A methionine on a helix of the UPF0102 protein HMPREF2890_08230, from Porphyromonas, sits amid the surface that a nanobody is modelled to cover. Nonpolar side chains surround it, with a basic strand and several loops nearby.

Target: MRSDNASATDGHAIELMCADLMRQKGYTIIAQNYKSGPLELDLIVMEGTTLCFIEVKARSNLGALRDLESLITPQKQLNILRAAKAFLQDKKGGRHLVYSDIRFDYLLIYVPKDGREPGYKIFRNAIYDMPPGYEDIRL

Starting nanobody: EVQLVESGGGLVQPGRSLTLSCAASGFTLSNDLAGWYRQAPGKQRELVAAILRSFKLYADSVKGRFTISRDNAKNSIYLQMNSLRPEDTALYYCAAADIDSDKTYWGQGTQVTVSS

Folding the sequences together gives this model.
Amino acid sequence: MRSDNASATDGHAIELMCADLMRQKGYTIIAQNYKSGPLELDLIVMEGTTLCFIEVKARSNLGALRDLESLITPQKQLNILRAAKAFLQDKKGGRHLVYSDIRFDYLLIYVPKDGREPGYKIFRNAIYDMPPGYEDIRL
Amino acid sequence: EVQLVESGGGLVQPGRSLTLSCAASGFTLSNDLAGWYRQAPGKQRELVAAILRSFKLYADSVKGRFTISRDNAKNSIYLQMNSLRPEDTALYYCAAADIDSDKTYWGQGTQVTVSS
């Protein structure tokens, strides 16, 4: 119906809210919604001296968390790695950043349908080392 | 069928205020992310304000001047725009996102023109 770009830009608001949350938690925001051709990165932050590439997803159903392995496919992992490499080579991106380590994280925003406030969970290093099964979710 | 209908746009003088309204049908705004975007001629569409439950987000250029709110009984969101400036001139769109499907719905837009 209404096709247009508008669709893509709007996972964007969740990412902006996540950036505000991360800033409040003491992370330094390096970049948000980075794009280089078809390559995209949701959120790039510094935690101490670790440069973190964070993939963001929102869901209203906690059952979906048990299937996180289906959300982080080999193709997704490859795409994230390619995007991170592009970012680090980009003059307008991270070419000049100083860091001691790189990490690939997953950030889930849980939005309960019963009207409770959203919760979040960060799965550190989960893009390449996703634990089997379900982690503790406290709202 | 999902519909978002904006209203409240118009021509106003700098320094004045305007309230935009967005009424939704076929979609419950209180359950998902909703917000306002704007597009000025020759520019890309940008987020102005968004609301998710009690969490509110504003573009830096409008912080302190604009306020987003929601009326669940009317299935509507609003944008109170105070201290308007010529650079706020744009077509303002209401948008709502279905979080689980990643689908975003858009209104047709309402024009706001700030000019002496």

Residues are numbered sequentially along each chain, not by an antibody scheme. All structures and binding outcomes here are computed predictions, not laboratory measurements.

At the start, that methionine, Met17, meets the binder's Leu33 in CDR1 and Leu52, Phe55 and Leu57 in CDR2, while CDR3 lies along target residues Lys57 to Ser60. Each step alters the best design so far, called the incumbent.

## Step 1: L57Y/D102E

The predicted interaction of the L57Y/D102E variant gains greatly in strength over the starting design. In CDR2, Tyr57 rests on the target's Leu16, Met17 and Asp20, as leucine did. In CDR3, Glu102 keeps aspartate's salt bridges to the target's Lys57 and Arg59. The larger side chains may reach the same partners more comfortably, but neither can be credited alone. Both changes are carried forward.

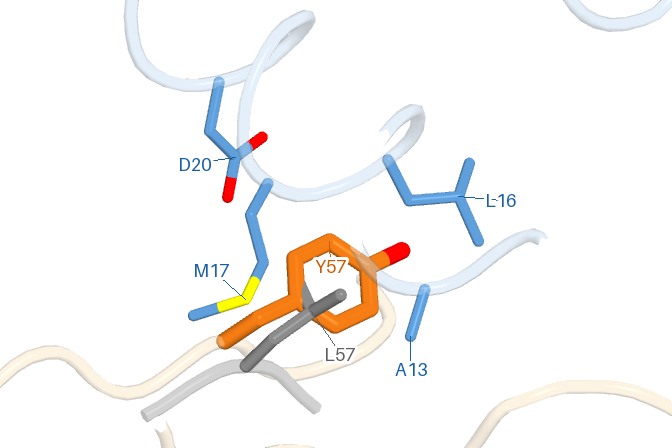
L57Y beside the target's Ala13, Leu16, Met17 and Asp20, with the old side chain gray, the new one orange and target residues blue. Dashes in these pictures mark polar contacts in a single prediction; a bond that most other predictions lack is treated as absent in the text.

## Step 2: I99V/E102K

Swap in I99V/E102K and the nanobody ends up a weaker predicted binder. In CDR3, Val99 keeps isoleucine's contact with the target's Ala58 but trades Arg59 for Val111. Lys102 gives up the salt bridges and brings a positive charge close to the target's Lys57. Repulsion is a plausible cause, although the smaller valine may contribute. The incumbent stays.

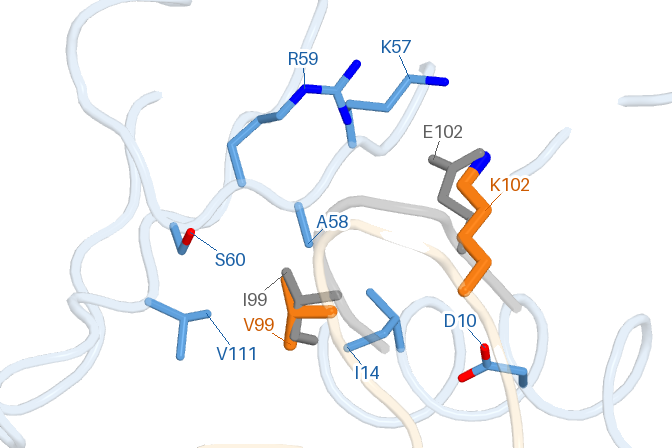
I99V/E102K near the target's Lys57, Ala58, Arg59 and Val111.

## Step 3: R53Y/T104Q

The effect of R53Y/T104Q on predicted binding, judged against the incumbent, is a large reduction. Arg53 in CDR2 had hydrogen-bonded to the target backbone at Pro112 and Arg116, while the backbone of Thr104 in CDR3 paired with that of the target's Ala6 and Ser7. The variant cannot be placed reliably, so its contacts are unknown and this step cannot divide the blame. Neither change is kept.

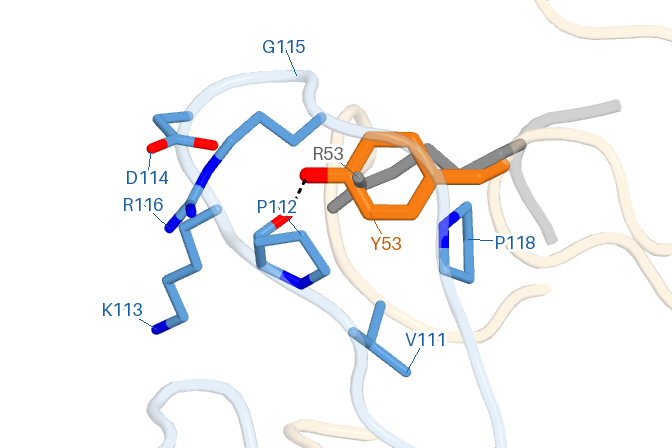
R53Y beside the target's Pro112, Gly115, Arg116 and Pro118.

## Step 4: L52V/F55W

L52V/F55W makes the nanobody bind better in the model. Within CDR2, Val52 keeps leucine's contacts with the target's Met17 and Val111 but releases Pro118. Where Phe55 touched only Pro118, Trp55 also reaches Met17, Cys18 and Ile109. The broad indole may cover this nonpolar patch more fully, with valine making room. The pair joins the incumbent, despite the loss of Glu102's salt bridge to the target's Arg59.

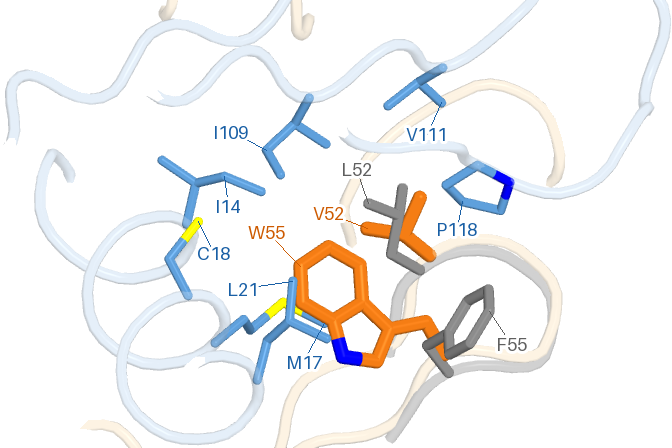
L52V/F55W among the target's Met17, Cys18, Ile109, Val111 and Pro118.

## Step 5: V52L/R53K

The modelled interaction of the V52L/R53K variant keeps about the strength of the incumbent's. The binder's Leu52 regains the target's Pro118. Lys53 retains arginine's hydrogen bonds to the target backbone and also bonds to the backbone of Asp114, though it no longer touches Gly115 or Glu117. Another long, positively charged donor seems acceptable here, at least alongside Leu52. The incumbent is retained.

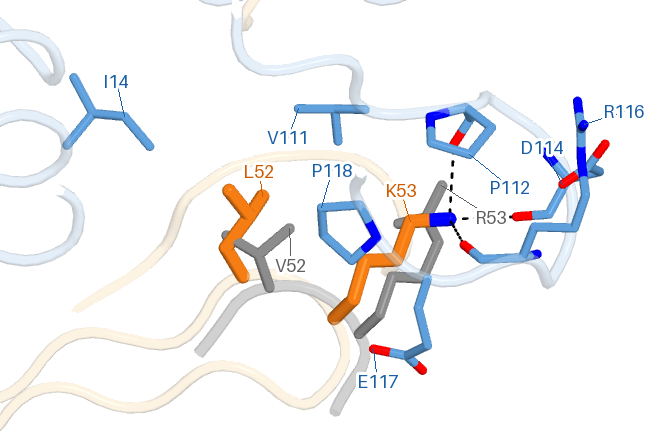
V52L/R53K near the target's Val111, Pro112, Asp114, Arg116 and Pro118.

## Step 6: K56M

With K56M swapped in, the nanobody is predicted to bind much like the incumbent. Whether lysine or methionine, this CDR2 residue only grazes the target's Met17, so the added hydrophobic surface probably has little to bury against. The change is dropped.

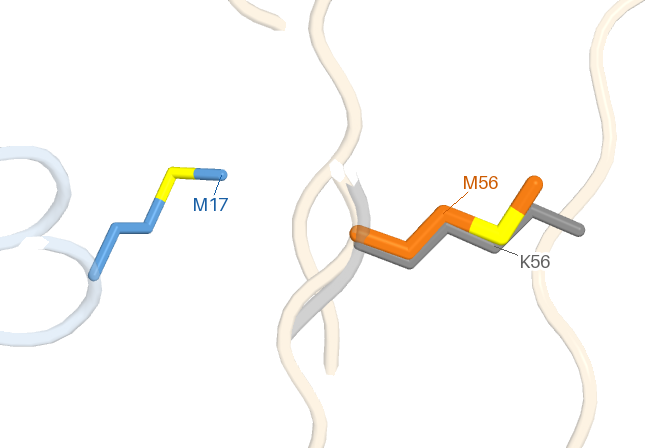
K56M and the target's Met17.

## Step 7: R53F

Judged against the incumbent, R53F brings a large reduction in computed binding. Arginine had bonded to the backbone of the target's Pro112 and Arg116 and leaned on Gly115, Glu117 and Pro118. With phenylalanine, no dependable arrangement emerges. Its rigid, uncharged ring cannot donate hydrogen bonds to backbone carbonyls, which may explain the loss. The binder keeps Arg53.

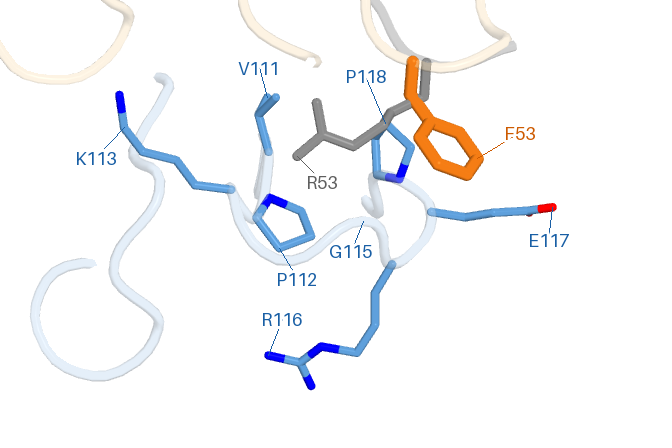
R53F beside the target's Pro112, Arg116, Glu117 and Pro118.

## Step 8: I99T

I99T is predicted to make the nanobody bind worse than the incumbent. Threonine touches the same target residues as isoleucine, Ala58, Arg59 and Val111, so the partners alone do not explain the result. A smaller, more polar side chain may fill this space less well. Ile99 remains in the binder.

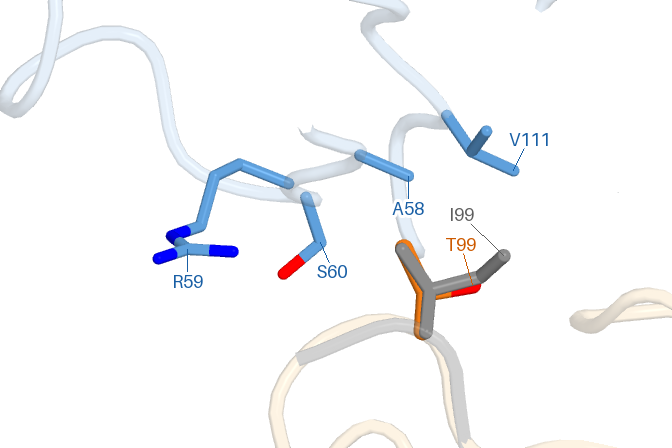
I99T among the target's Ala58, Arg59, Ser60 and Val111.

## Step 9: N31S

The N31S variant roughly matches the incumbent in predicted strength. This CDR1 position lies at the rim, where asparagine brushes the target's Lys113 and serine brushes Val111. A salt bridge appears between the binder's Asp100 and the target's Lys113, without evident benefit. The change is not adopted.

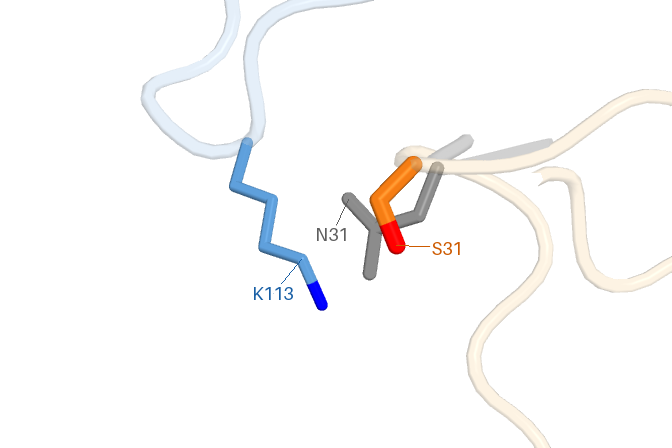
N31S and the target's Lys113.

## Step 10: Y57M

Swap in Y57M and the nanobody ends up a stronger predicted binder. Like tyrosine, Met57 contacts the target's Met17 and Asp20, but it exchanges Leu16 for Leu21, and the whole binder shifts. Framework Tyr37 takes over the target's Ala13 and Leu16 from the binder's Leu47 and hydrogen-bonds to the Ala13 backbone. A flexible nonpolar side chain may let the nanobody settle better against the helix. This variant becomes the incumbent.

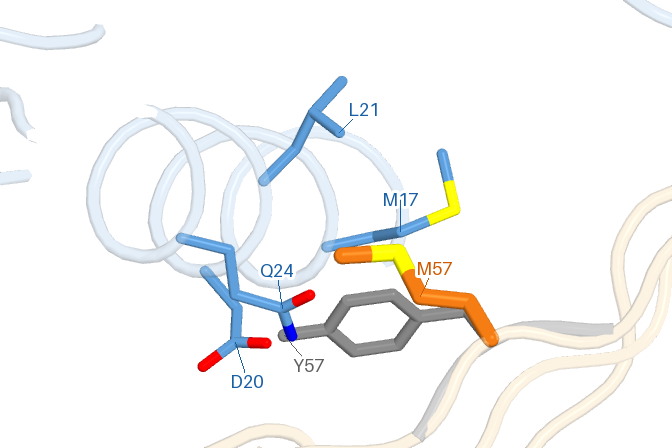
Y57M near the target's Met17, Asp20, Leu21 and Gln24, with the old binder laid onto the new pose.

## Step 11: T104Q

The effect of T104Q on modelled binding is a large reduction from the incumbent. The binder's Thr104 now sits against the target's Ala13 and hydrogen-bonds to its backbone. Glutamine keeps the bond but rests on His12 instead. Nearby, the binder's Glu102 loses its packing against the target's Ile14, Lys57 and Ala58, despite gaining a salt bridge to Lys57. The longer side chain may unseat this part of CDR3, and it is not kept.

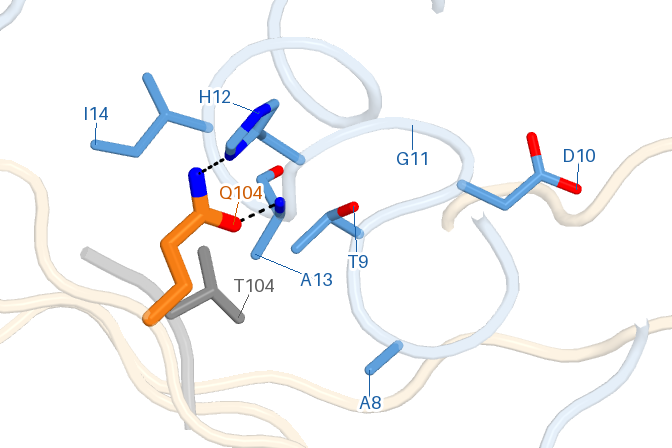
T104Q beside the target's His12, Ala13 and Ile14.

## Step 12: R53Y

R53Y alone makes the nanobody bind far worse in the prediction. In the incumbent, Arg53 lies against the target's Val111 and Pro118 and bonds to the Pro112 backbone. The tyrosine variant has no reliable placement, suggesting that a hydroxyl on a rigid ring cannot replace a flexible, charged donor. The incumbent stands.

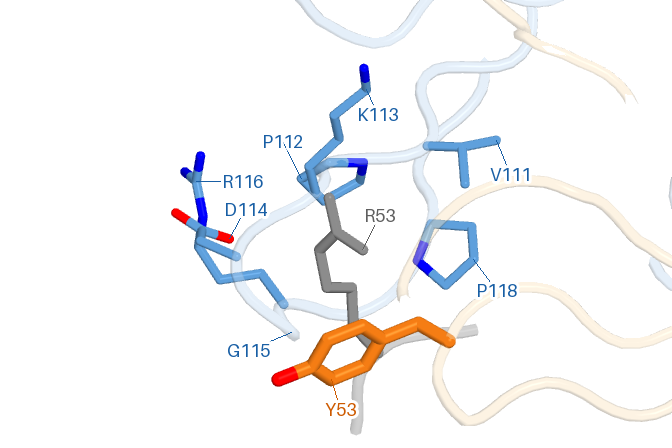
R53Y beside the target's Val111, Pro112 and Pro118.

## Step 13: A59D/D100I

The predicted interaction of the A59D/D100I variant loses much strength against the incumbent. Ala59 in CDR2 had just skimmed the target's Asp20 and Gln24, while Asp100 in CDR3 hydrogen-bonded to the backbone and side chain of the target's Ser60. The new complex is too uncertain to read. Isoleucine's side chain cannot make those bonds, and Asp59 might repel the target's Asp20, so either change could be responsible. Both are discarded.

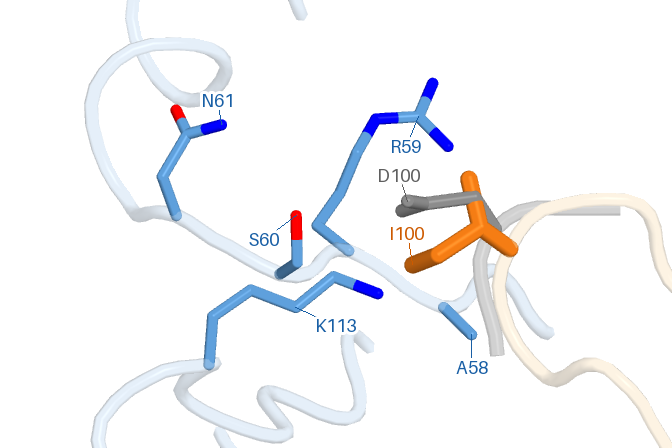
D100I near the target's Arg59, Ser60, Asn61 and Lys113.

## Step 14: M57N/K103R

With M57N/K103R, the nanobody ends up a far weaker binder in the model. Asn57 hydrogen-bonds to the target's Asp20 and touches Leu16 and Met17, but loses Leu21. The binder shifts, and its Tyr37 lets go of the target's Ala13 and Leu16. In CDR3, Lys103 had no consistent partner and Arg103 hardly reaches the target's Ser7. The short, polar asparagine is therefore the likelier cause, though it is not tested alone. The incumbent stays.

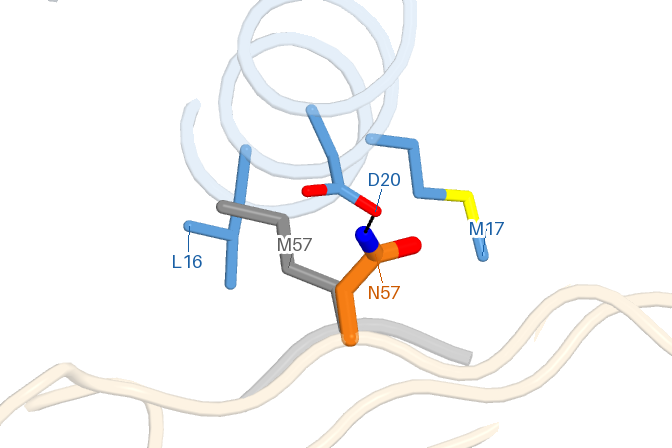
M57N near the target's Leu16, Met17 and Asp20, with the old binder laid onto the new pose.

## Step 15: R53L

Against the incumbent, the computed effect of R53L is a large reduction in binding, and no trustworthy complex results. Leucine could in principle mimic arginine's contact with the target's Val111 and Pro118, but not its hydrogen bond to Pro112. As with the aromatic replacements, nonpolar bulk appears insufficient. The change is rejected.

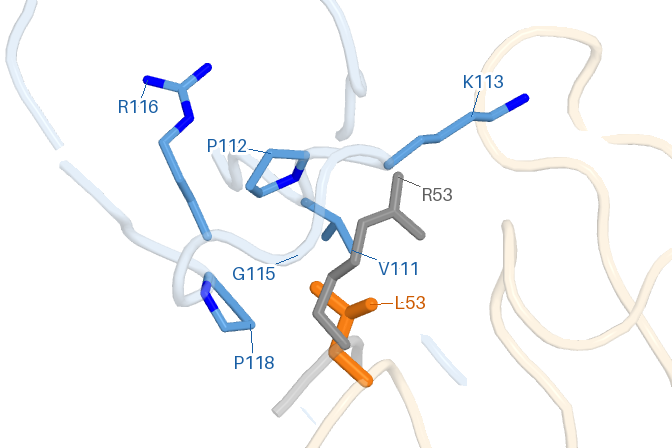
R53L beside the target's Val111, Pro112 and Pro118.

## What the target wants

The best design is the incumbent from step 10. It carries L52V/F55W/L57M/D102E and is predicted to bind far better than the start, with a confidently modelled interface.

Final nanobody: EVQLVESGGGLVQPGRSLTLSCAASGFTLSNDLAGWYRQAPGKQRELVAAIVRSWKMYADSVKGRFTISRDNAKNSIYLQMNSLRPEDTALYYCAAADIDSEKTYWGQGTQVTVSS

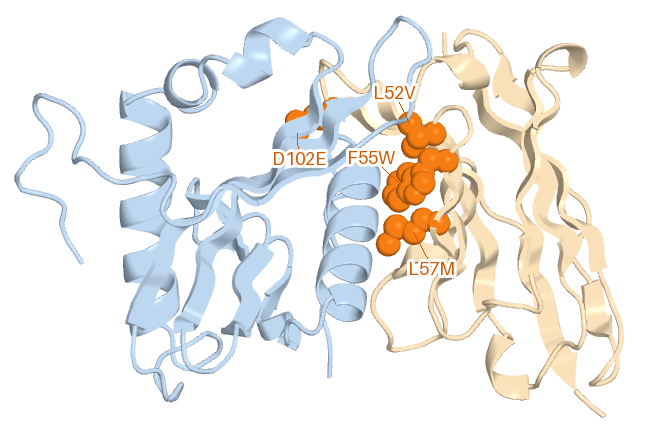
The final complex, with the target pale blue, the binder pale orange and the side chains that differ from the start as orange spheres.

The predictions favor nonpolar cover over the target's Met17, Leu21, Val111 and Pro118. CDR2 supplies it with methionine at 57 and the pairing of valine at 52 with tryptophan at 55, while framework Tyr37 rests on the helix. Binder position 53 calls for a long, positive hydrogen-bond donor facing the target backbone at Pro112: arginine, or possibly lysine.

In CDR3, the predictions favor isoleucine at 99, a compact threonine at 104 and, on the evidence of paired changes, aspartate at 100 for the target's Ser60 and glutamate at 102 for its Lys57 and Arg59. The changes tried at peripheral binder positions 31 and 56 matter little. The models argue against aromatic or purely aliphatic residues at binder position 53, smaller ones at 99 and glutamine at 104, and probably also against a short polar residue at 57 or a positive charge at 102.